Antibody Fv variants against a bacterial SET domain methyltransferase

A leucine on a strand of the target, a bacterial SET domain-containing protein-lysine N-methyltransferase, marks this site: the first and second heavy-chain CDR loops of the starting antibody Fv gather around it.

Target sequence: MLHIPSLYIAPSPLGGRGVFTSEPLEEGSIIEISPVIVLPAKDLPAIHRTYLHDYYFLWEDGQCAIALGYGSLYNHAEHPVAEYGMDYADQSISFYCIRAIEAGEEITINYIAGGNEKGEIWFEPR

Starting Fv: VH: QVQLQESGPGLVKPSQTLSLTCSFSGFSISAGNTIVGWIRQPSGKGLEWLAYILFSGAKEYNPSLKSRLTISKDTSKNQVSLKITSVTAADTAVYFCARAFKWRIAYWGQGTLVTVSS VL: DIQMTQSTSSLSASVGDRVTITCRASQRISNRLAWYQQKPGKAVKLLIYYASRLASGVPSRFSGSGSGTDYTLTISSLQQEDFATYFCQQYYDLQVTFGQGTKLEIK

The predicted pose of the binder on its target:
């Protein structure tokens, strides 16, 4: 299973749509392992001029990536409930809880703090 | 807390090379989705983007200045540097280093004034 | 490249006033617009991104609006600390560009 079954999309107070959970989630739980489409560096200027410019992740070697599943849809928050890590070798992004998340709560990440350098899919709980 | 600190020469003579360094604390310039760059502001004028470098080492330059600019990073020192060759009085400005996320600038340095004396 | 125009270079206002600052792009930028606050001797601060979303730690008296080519920054009740220069920036293009700035001065 690449993501937990409780994920759903709904309107977000943070703007547009967001990703939510219908069930409580424990700190340290894996939320999703999103496979990505990696685009060559030469495509970045073109994709940046499309609607996708707010959805792509920067990848290695000047590339960019589109996360599948819910992976490109998580909203930003300064005090997020989740973090993410890139696995460049497996071409995936993992998302995991950094605190307990209540049912009906939006799952947010802090894109400004960045992701894990190594793209490990494992996260040790506090 | 994220902090950015510019270091530069203060005064540079025309035709010389201007070298600037930005030191970062509170995050790694190798972190994914990190964009780090330089912006300048001539006295009484607007802001002008110069260059940025991605965590991967990929670089972009302002096309009007590209032939004179070199941006580089030193991940072991958590530093980014900018060189501007063949400076003139038009290069007198406050120079800011910046960290961007999705191409908007979340963190700015305090700025360092560089004067090119004619 | 995409030119950003702030038609007003300075505004005078008093504490408690509602202030609106405008920014126009030379083409549609799909709300990829940010607002910055610049004070002498202080680091530039991100206020608004995606045209209307408050950045972390920004007071709720700041708001952004607009679409297409026309965008506004509004301060609903001006405070003493809000006297500064405000810049817009587009990030629709990789070649990011800024408006000329609008200086907000004490009346």
């Amino acid at each position: 299973m690449l993501h937990i079954p409780s994920l759903y999309i709904a309107p977000s107070p943070l703007g547009g749509r967001g990703v939510f959970t219908s069930e409580p989630l424990e700190e340290g739980s894996i939320i999703e392992i999103s496979p990505v489409i990696v685009l060559p560096a030469k495509d970045l200027p073109a994709i940046h001029r499309t609607y996708l410019h707010d959805y792509y992740f920067l990848w290695e070697d000047g590339q960019c990536a589109i996360a599948l599943g819910y992976g490109s849809l998580y909203n930003h928050a300064e005090h997020p409930v989740a973090e993410y890590g890139m696995d460049y070798a497996d071409q995936s992004i993992s998302f995991y809880c950094i605190r307990a998340i209540e049912a009906g709560e939006e799952i947010t990440i802090n894109y400004i703090a960045g992701g894990n350098e190594k793209g490990e899919i494992w996260f040790e709980p506090r | 807390q994220v902090q950015l600190q510019e270091s530069g020469p203060g005064l540079v003579k025309p035709s010389q090379t201007l070298s600037l360094t930005c030191s970062f604390s509170g995050f790694s310039i190798s972190a994914g989705n990190t964009i780090v760059g330089w912006i300048r502001q001539p006295s009484g004028k607007g802001l002008e983007w110069l260059a940025y470098i991605l965590f991967s080492g990929a670089k972009e330059y302002n096309p009007s200045l590209k032939s004179r600019l070199t941006i580089s990073k030193d991940t072991s020192k958590n530093q980014v540097s900018l060189k501007i060759t063949s400076v003139t009085a038009a290069d007198t400005a406050v120079y800011f280093c910046a960290r961007a996320f999705k191409w908007r600038i979340a963190y700015w340095g305090q700025g360092t004034l560089v004067t090119v004396s004619s | 490249d995409i030119q950003m125009t702030q038609s007003t270079s300075s505004l005078s206002a008093s504490v408690g006033d509602r202030v609106t600052i405008t920014c126009r792009a030379s083409q549609r930028i799909s709300n990829r617009l940010a607002w910055y606050q610049q004070k002498p001797g202080k680091a530039v601060k991100l206020l608004i991104y995606y045209a209307s979303r408050l950045a972390s730690g920004v007071p709720s008296r700041f708001s952004g609006s607009g679409s297409g080519t026309d965008y506004t920054l509004t301060i609903s009740s001006l405070q003493q600390e809000d006297f500064a220069t405000y810049f817009c920036q587009q990030y629709y293009d990789l070649q990011v560009t800024f408006g000329q700035g609008t200086k907000l001065e004490i009346k």

That leucine is target Leu58. Nearby, CDR-H3 meets the target loop carrying Tyr111 and Ile112, while the light chain faces a largely helical stretch from target Leu44 to Asp54. Residues are numbered sequentially along each chain, with no antibody numbering scheme. All structures and shifts in binding described here are computed from modelled interfaces, not measured.

Candidate 1. Light-chain L94Q is predicted to bind worse than the starting Fv, which remains the working design. The CDR-L3 leucine rests against target Pro45 and His48, whereas the glutamine cannot be placed with confidence. A flexible polar side chain is probably a poor substitute for nonpolar cover on this helix.

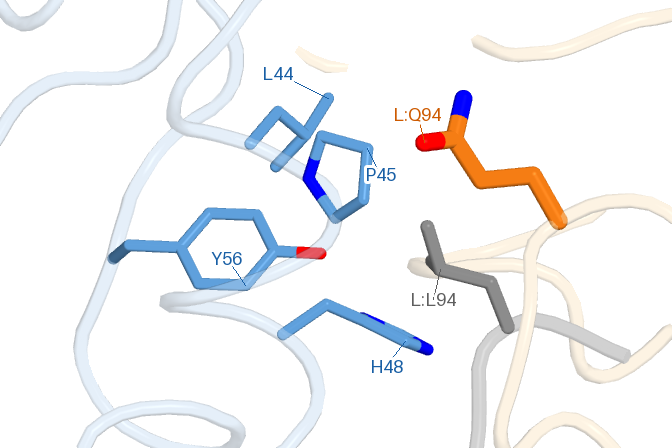
Light-chain L94Q beside target Leu44, Pro45 and His48, with the old side chain in gray, the new one in orange and target residues in blue. Each close-up shows one of several predicted models, with close polar atoms joined by dashes; the description keeps to bonds found in a majority of the models.

Candidate 2. Computed binding is about unchanged by light-chain S56H, and the change is not kept. The CDR-L2 serine only grazes target Glu78. Histidine lies more fully against it, and heavy-chain Gly32 gains a backbone hydrogen bond to target Gly115, but these added contacts bring no evident benefit.

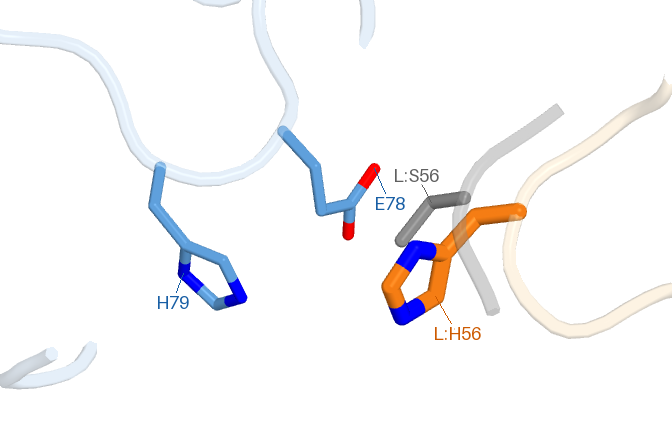
Light-chain S56H with target Glu78 and His79.

Candidate 3. Heavy-chain G32P is predicted to boost binding and enters the working design. In CDR-H1, glycine merely brushes target Tyr84, Tyr88, Gly114 and Gly115, while proline settles against Met86 and Gly115. Its ring likely helps by adding nonpolar surface and restraining the loop. Around target Tyr56, heavy-chain Lys102 gains a contact and heavy-chain Trp103 loses its hydrogen bond.

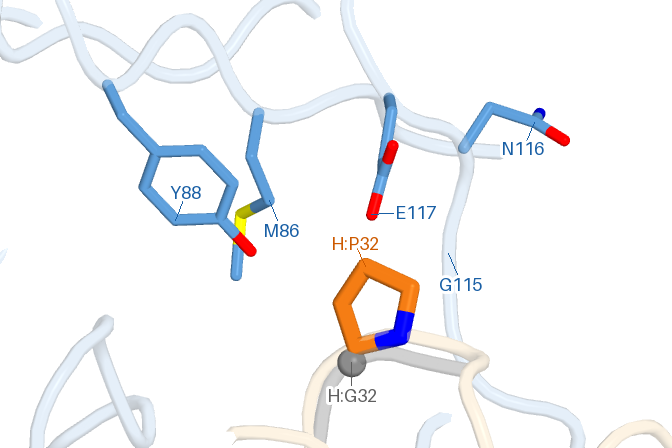
Heavy-chain G32P among target Met86, Tyr88, Gly115, Asn116 and Glu117.

Candidate 4. With heavy-chain F55L, computed binding goes down, so the phenylalanine stays. Its ring, in CDR-H2, lies against target Leu58 and Trp59, while the replacement has no well-defined position. Since leucine is also hydrophobic, the loss suggests that this patch prefers the reach or flat face of an aromatic ring.

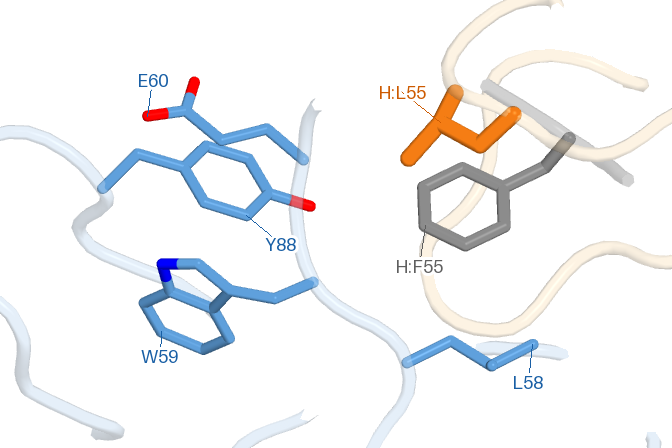
Heavy-chain F55L near target Leu58, Trp59, Glu60 and Tyr88.

Candidate 5. Heavy-chain R99S scores about level with the working design and is set aside. The CDR-H3 arginine donates a hydrogen bond to the backbone of target Ile112, and serine makes no lasting contact. At target Tyr56, heavy-chain Trp103 regains its hydrogen bond as heavy-chain Lys102 loses its packing. The arginine's bond may be worth little, or this rearrangement may compensate for it.

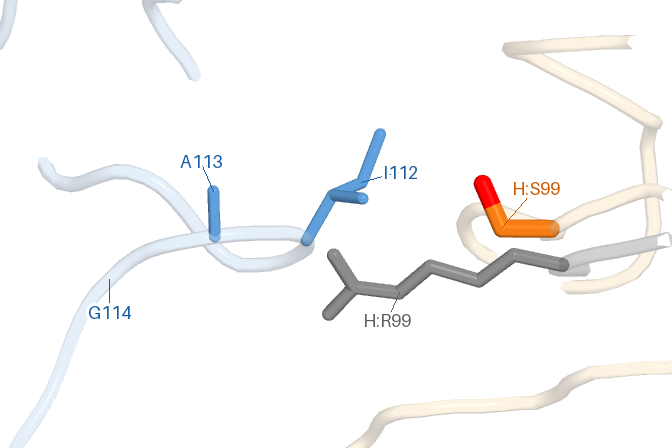
Heavy-chain R99S by target Ile112, Ala113 and Gly114.

Candidate 6. Light-chain S56G leaves predicted binding essentially where it is, and serine is retained. In the current model, serine touches target Glu78 and forms a hydrogen bond with it, both of which glycine gives up. With histidine also neutral here, this contact appears to contribute little.

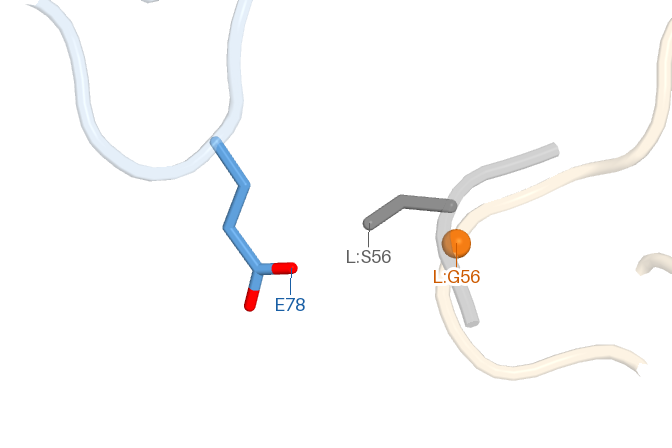
Light-chain S56G opposite target Glu78.

Candidate 7. Heavy-chain A106L is predicted to stabilize the complex and is carried forward. The CDR-H3 alanine scarcely reaches target Ile112, but the longer leucine packs against it, plausibly shielding more of that hydrophobic side chain from water. Heavy-chain Trp103 also picks up a contact with target Leu44.

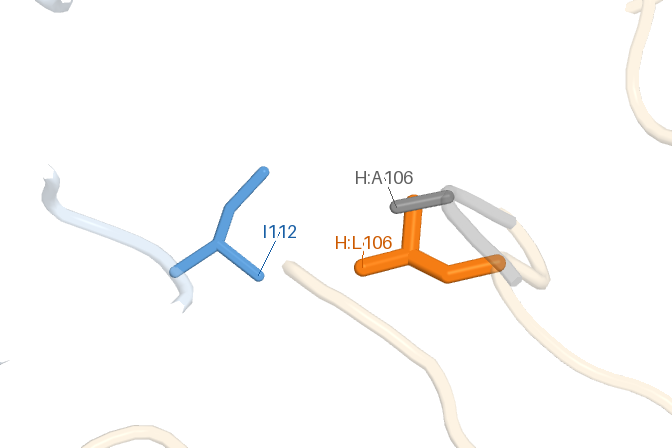
Heavy-chain A106L next to target Ile112.

Candidate 8. Heavy-chain L106G scores below the working design, which keeps its leucine. Glycine loses the contact with target Ile112, the pose shifts, and heavy-chain Trp103 leaves target Leu44. A new hydrogen bond from heavy-chain Lys102 to the backbone of target Asp54 does not make up the difference. Leucine outranks both alanine and glycine, which points to a need for enough nonpolar bulk to reach the target.

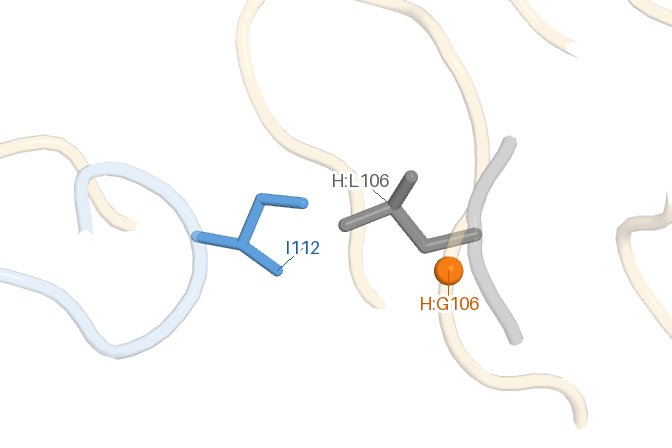
Heavy-chain L106G next to target Ile112.

Candidate 9. Computed binding goes up with light-chain Y50E, making this the working design. The CDR-L2 tyrosine has only a glancing contact with target Asp54, whereas glutamate forms a hydrogen bond to target His53. Light-chain Arg32 also gains a bond to that histidine, and heavy-chain Pro32 reaches target Glu117. The glutamate sits close to the like charge of target Asp54, so the new interactions presumably outweigh some repulsion.

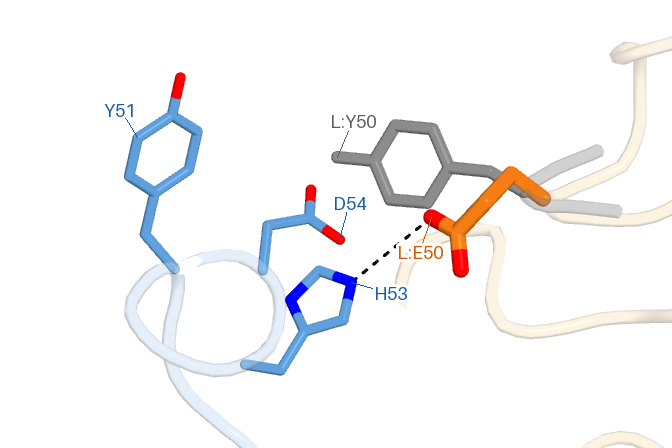
Light-chain Y50E facing target Tyr51, His53 and Asp54.

Candidate 10. Light-chain Y92F makes no appreciable difference to predicted binding and is not adopted. Either CDR-L3 ring lies against target Arg49, suggesting that the hydroxyl is dispensable. Heavy-chain Pro32 loses touch with target Asn116 and Glu117, and heavy-chain Trp103 with target Leu44, at no apparent cost.

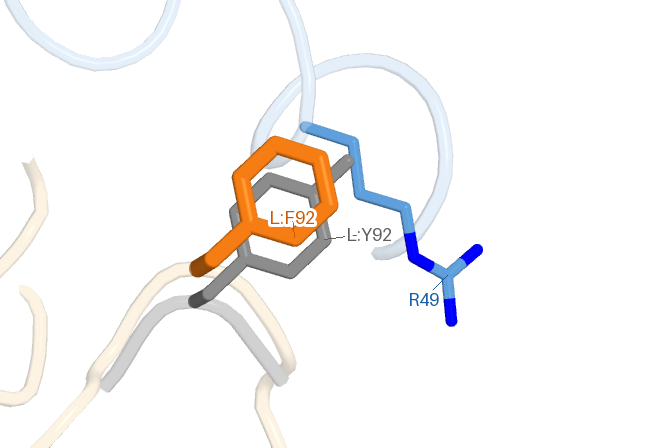
Light-chain Y92F alongside target Arg49.

Candidate 11. Heavy-chain N33Q is predicted to bind better and joins the working design. The CDR-H1 asparagine forms hydrogen bonds to target Tyr84 and the backbone of target Leu58. Glutamine gives up the former, keeps the latter and packs against target Phe57 and Leu58, so its extra methylene probably improves the fit along the strand. Heavy-chain Phe55 meanwhile trades target Trp59 for Met86, and heavy-chain Pro32 lets go of target Glu117.

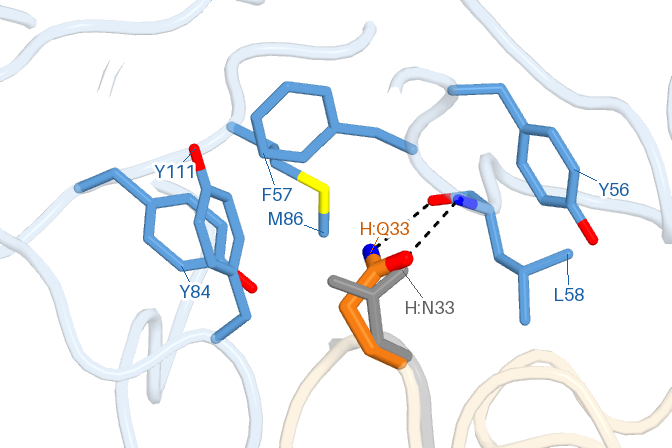
Heavy-chain N33Q among target Phe57, Leu58, Tyr84 and Met86.

Candidate 12. Heavy-chain K102I is predicted to diminish binding sharply, and lysine stays. From CDR-H3, the lysine rests on target Tyr56 and donates hydrogen bonds to the backbone of target His53 and Tyr56. Isoleucine touches that histidine but has no side-chain donor, the likeliest reason for so large a loss. Other contacts move too: heavy-chain Trp103 leaves target Leu44 and Leu58 while bonding to Tyr56, and heavy-chain Phe55 returns from target Met86 to Trp59.

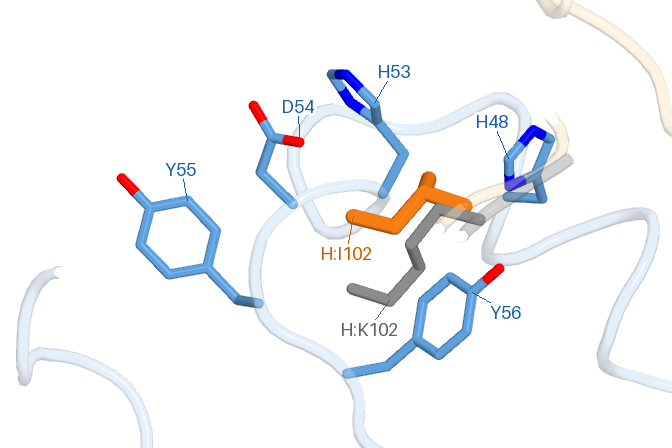
Heavy-chain K102I with target His48, His53, Asp54, Tyr55 and Tyr56.

Candidate 13. Computed binding holds roughly steady with light-chain R32Y, so the working design keeps arginine. Both CDR-L1 residues lean on target His53 and bond to the backbone of target Thr50. Tyrosine lacks arginine's hydrogen bonds to target His53 and the His48 backbone, and light-chain Glu50 loses its own bond to target His53. New packing of light-chain Tyr91 on that histidine may offset these losses.

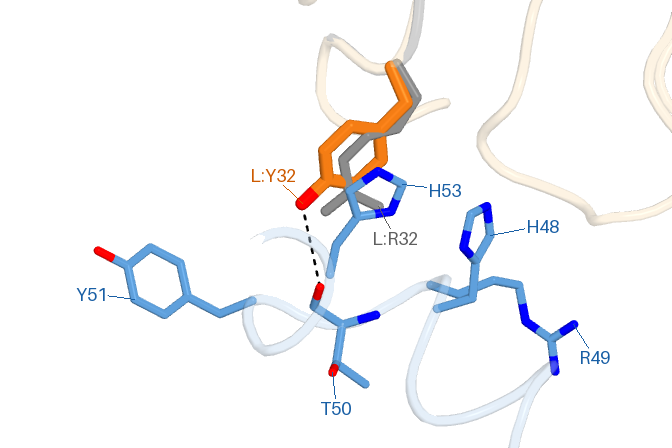
Light-chain R32Y near target His48, Thr50 and His53.

Candidate 14. Light-chain D93Y is predicted to destabilize the complex and is dropped. The CDR-L3 aspartate forms a salt bridge with target Arg49, while tyrosine simply lies against it. Neutral packing seems unable to replace the charge pair, even though heavy-chain Lys102 gains a hydrogen bond to the backbone of target Asp54.

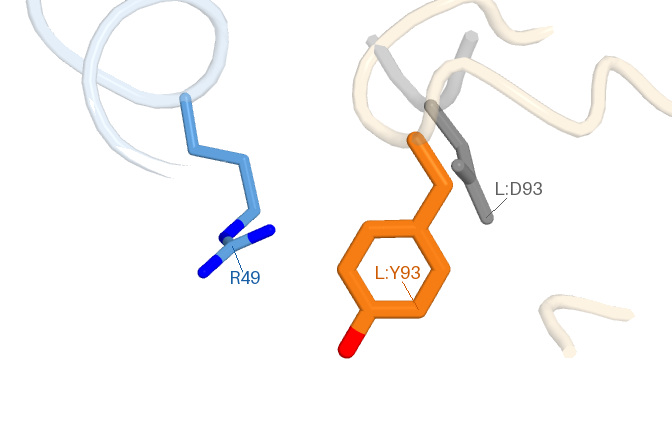
Light-chain D93Y beside target Arg49.

The best design overall is candidate 11, which combines heavy-chain G32P+N33Q+A106L with light-chain Y50E. It is predicted to bind far better than the starting Fv, and its interface is modelled with confidence.

Final Fv: VH: QVQLQESGPGLVKPSQTLSLTCSFSGFSISAPQTIVGWIRQPSGKGLEWLAYILFSGAKEYNPSLKSRLTISKDTSKNQVSLKITSVTAADTAVYFCARAFKWRILYWGQGTLVTVSS VL: DIQMTQSTSSLSASVGDRVTITCRASQRISNRLAWYQQKPGKAVKLLIYEASRLASGVPSRFSGSGSGTDYTLTISSLQQEDFATYFCQQYYDLQVTFGQGTKLEIK

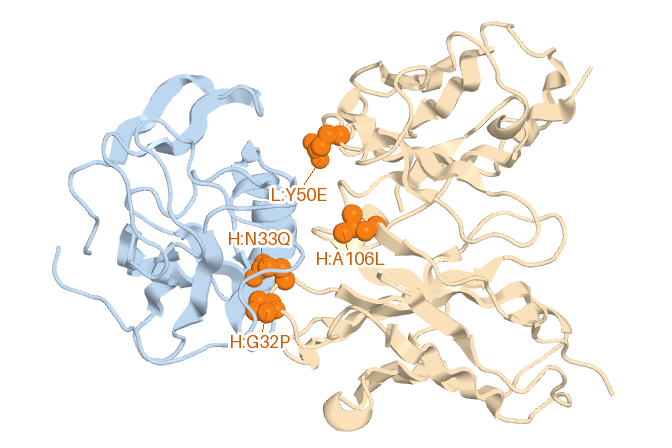
The whole final complex, with the target in pale blue, the Fv in pale orange and side chains that differ from the start as orange spheres.

On the heavy chain, the predictions favor side chains that cover the target's nonpolar patches: proline at 32 against target Met86 and Gly115, an aromatic ring at 55 over target Leu58, and leucine at 106 against target Ile112. Glutamine at heavy-chain 33 suits the target's Phe57 and Leu58 strand, combining packing with a backbone hydrogen bond. The strongest preference seen is for heavy-chain Lys102, which can donate hydrogen bonds to the target backbone at His53 and Tyr56.

On the light chain, the predictions favor leucine at 94 against target Pro45 and His48, aspartate at 93 opposite target Arg49, and glutamate at 50 near target His53. Light-chain positions 32, 56 and 92 and heavy-chain position 99 tolerate the substitutions tried, without gain. The changes to avoid, by the same predictions, are shrinking heavy-chain Phe55 or Leu106, making light-chain Leu94 polar, trading the charge of light-chain Asp93 for a ring and, above all, replacing heavy-chain Lys102 with a nonpolar side chain such as isoleucine.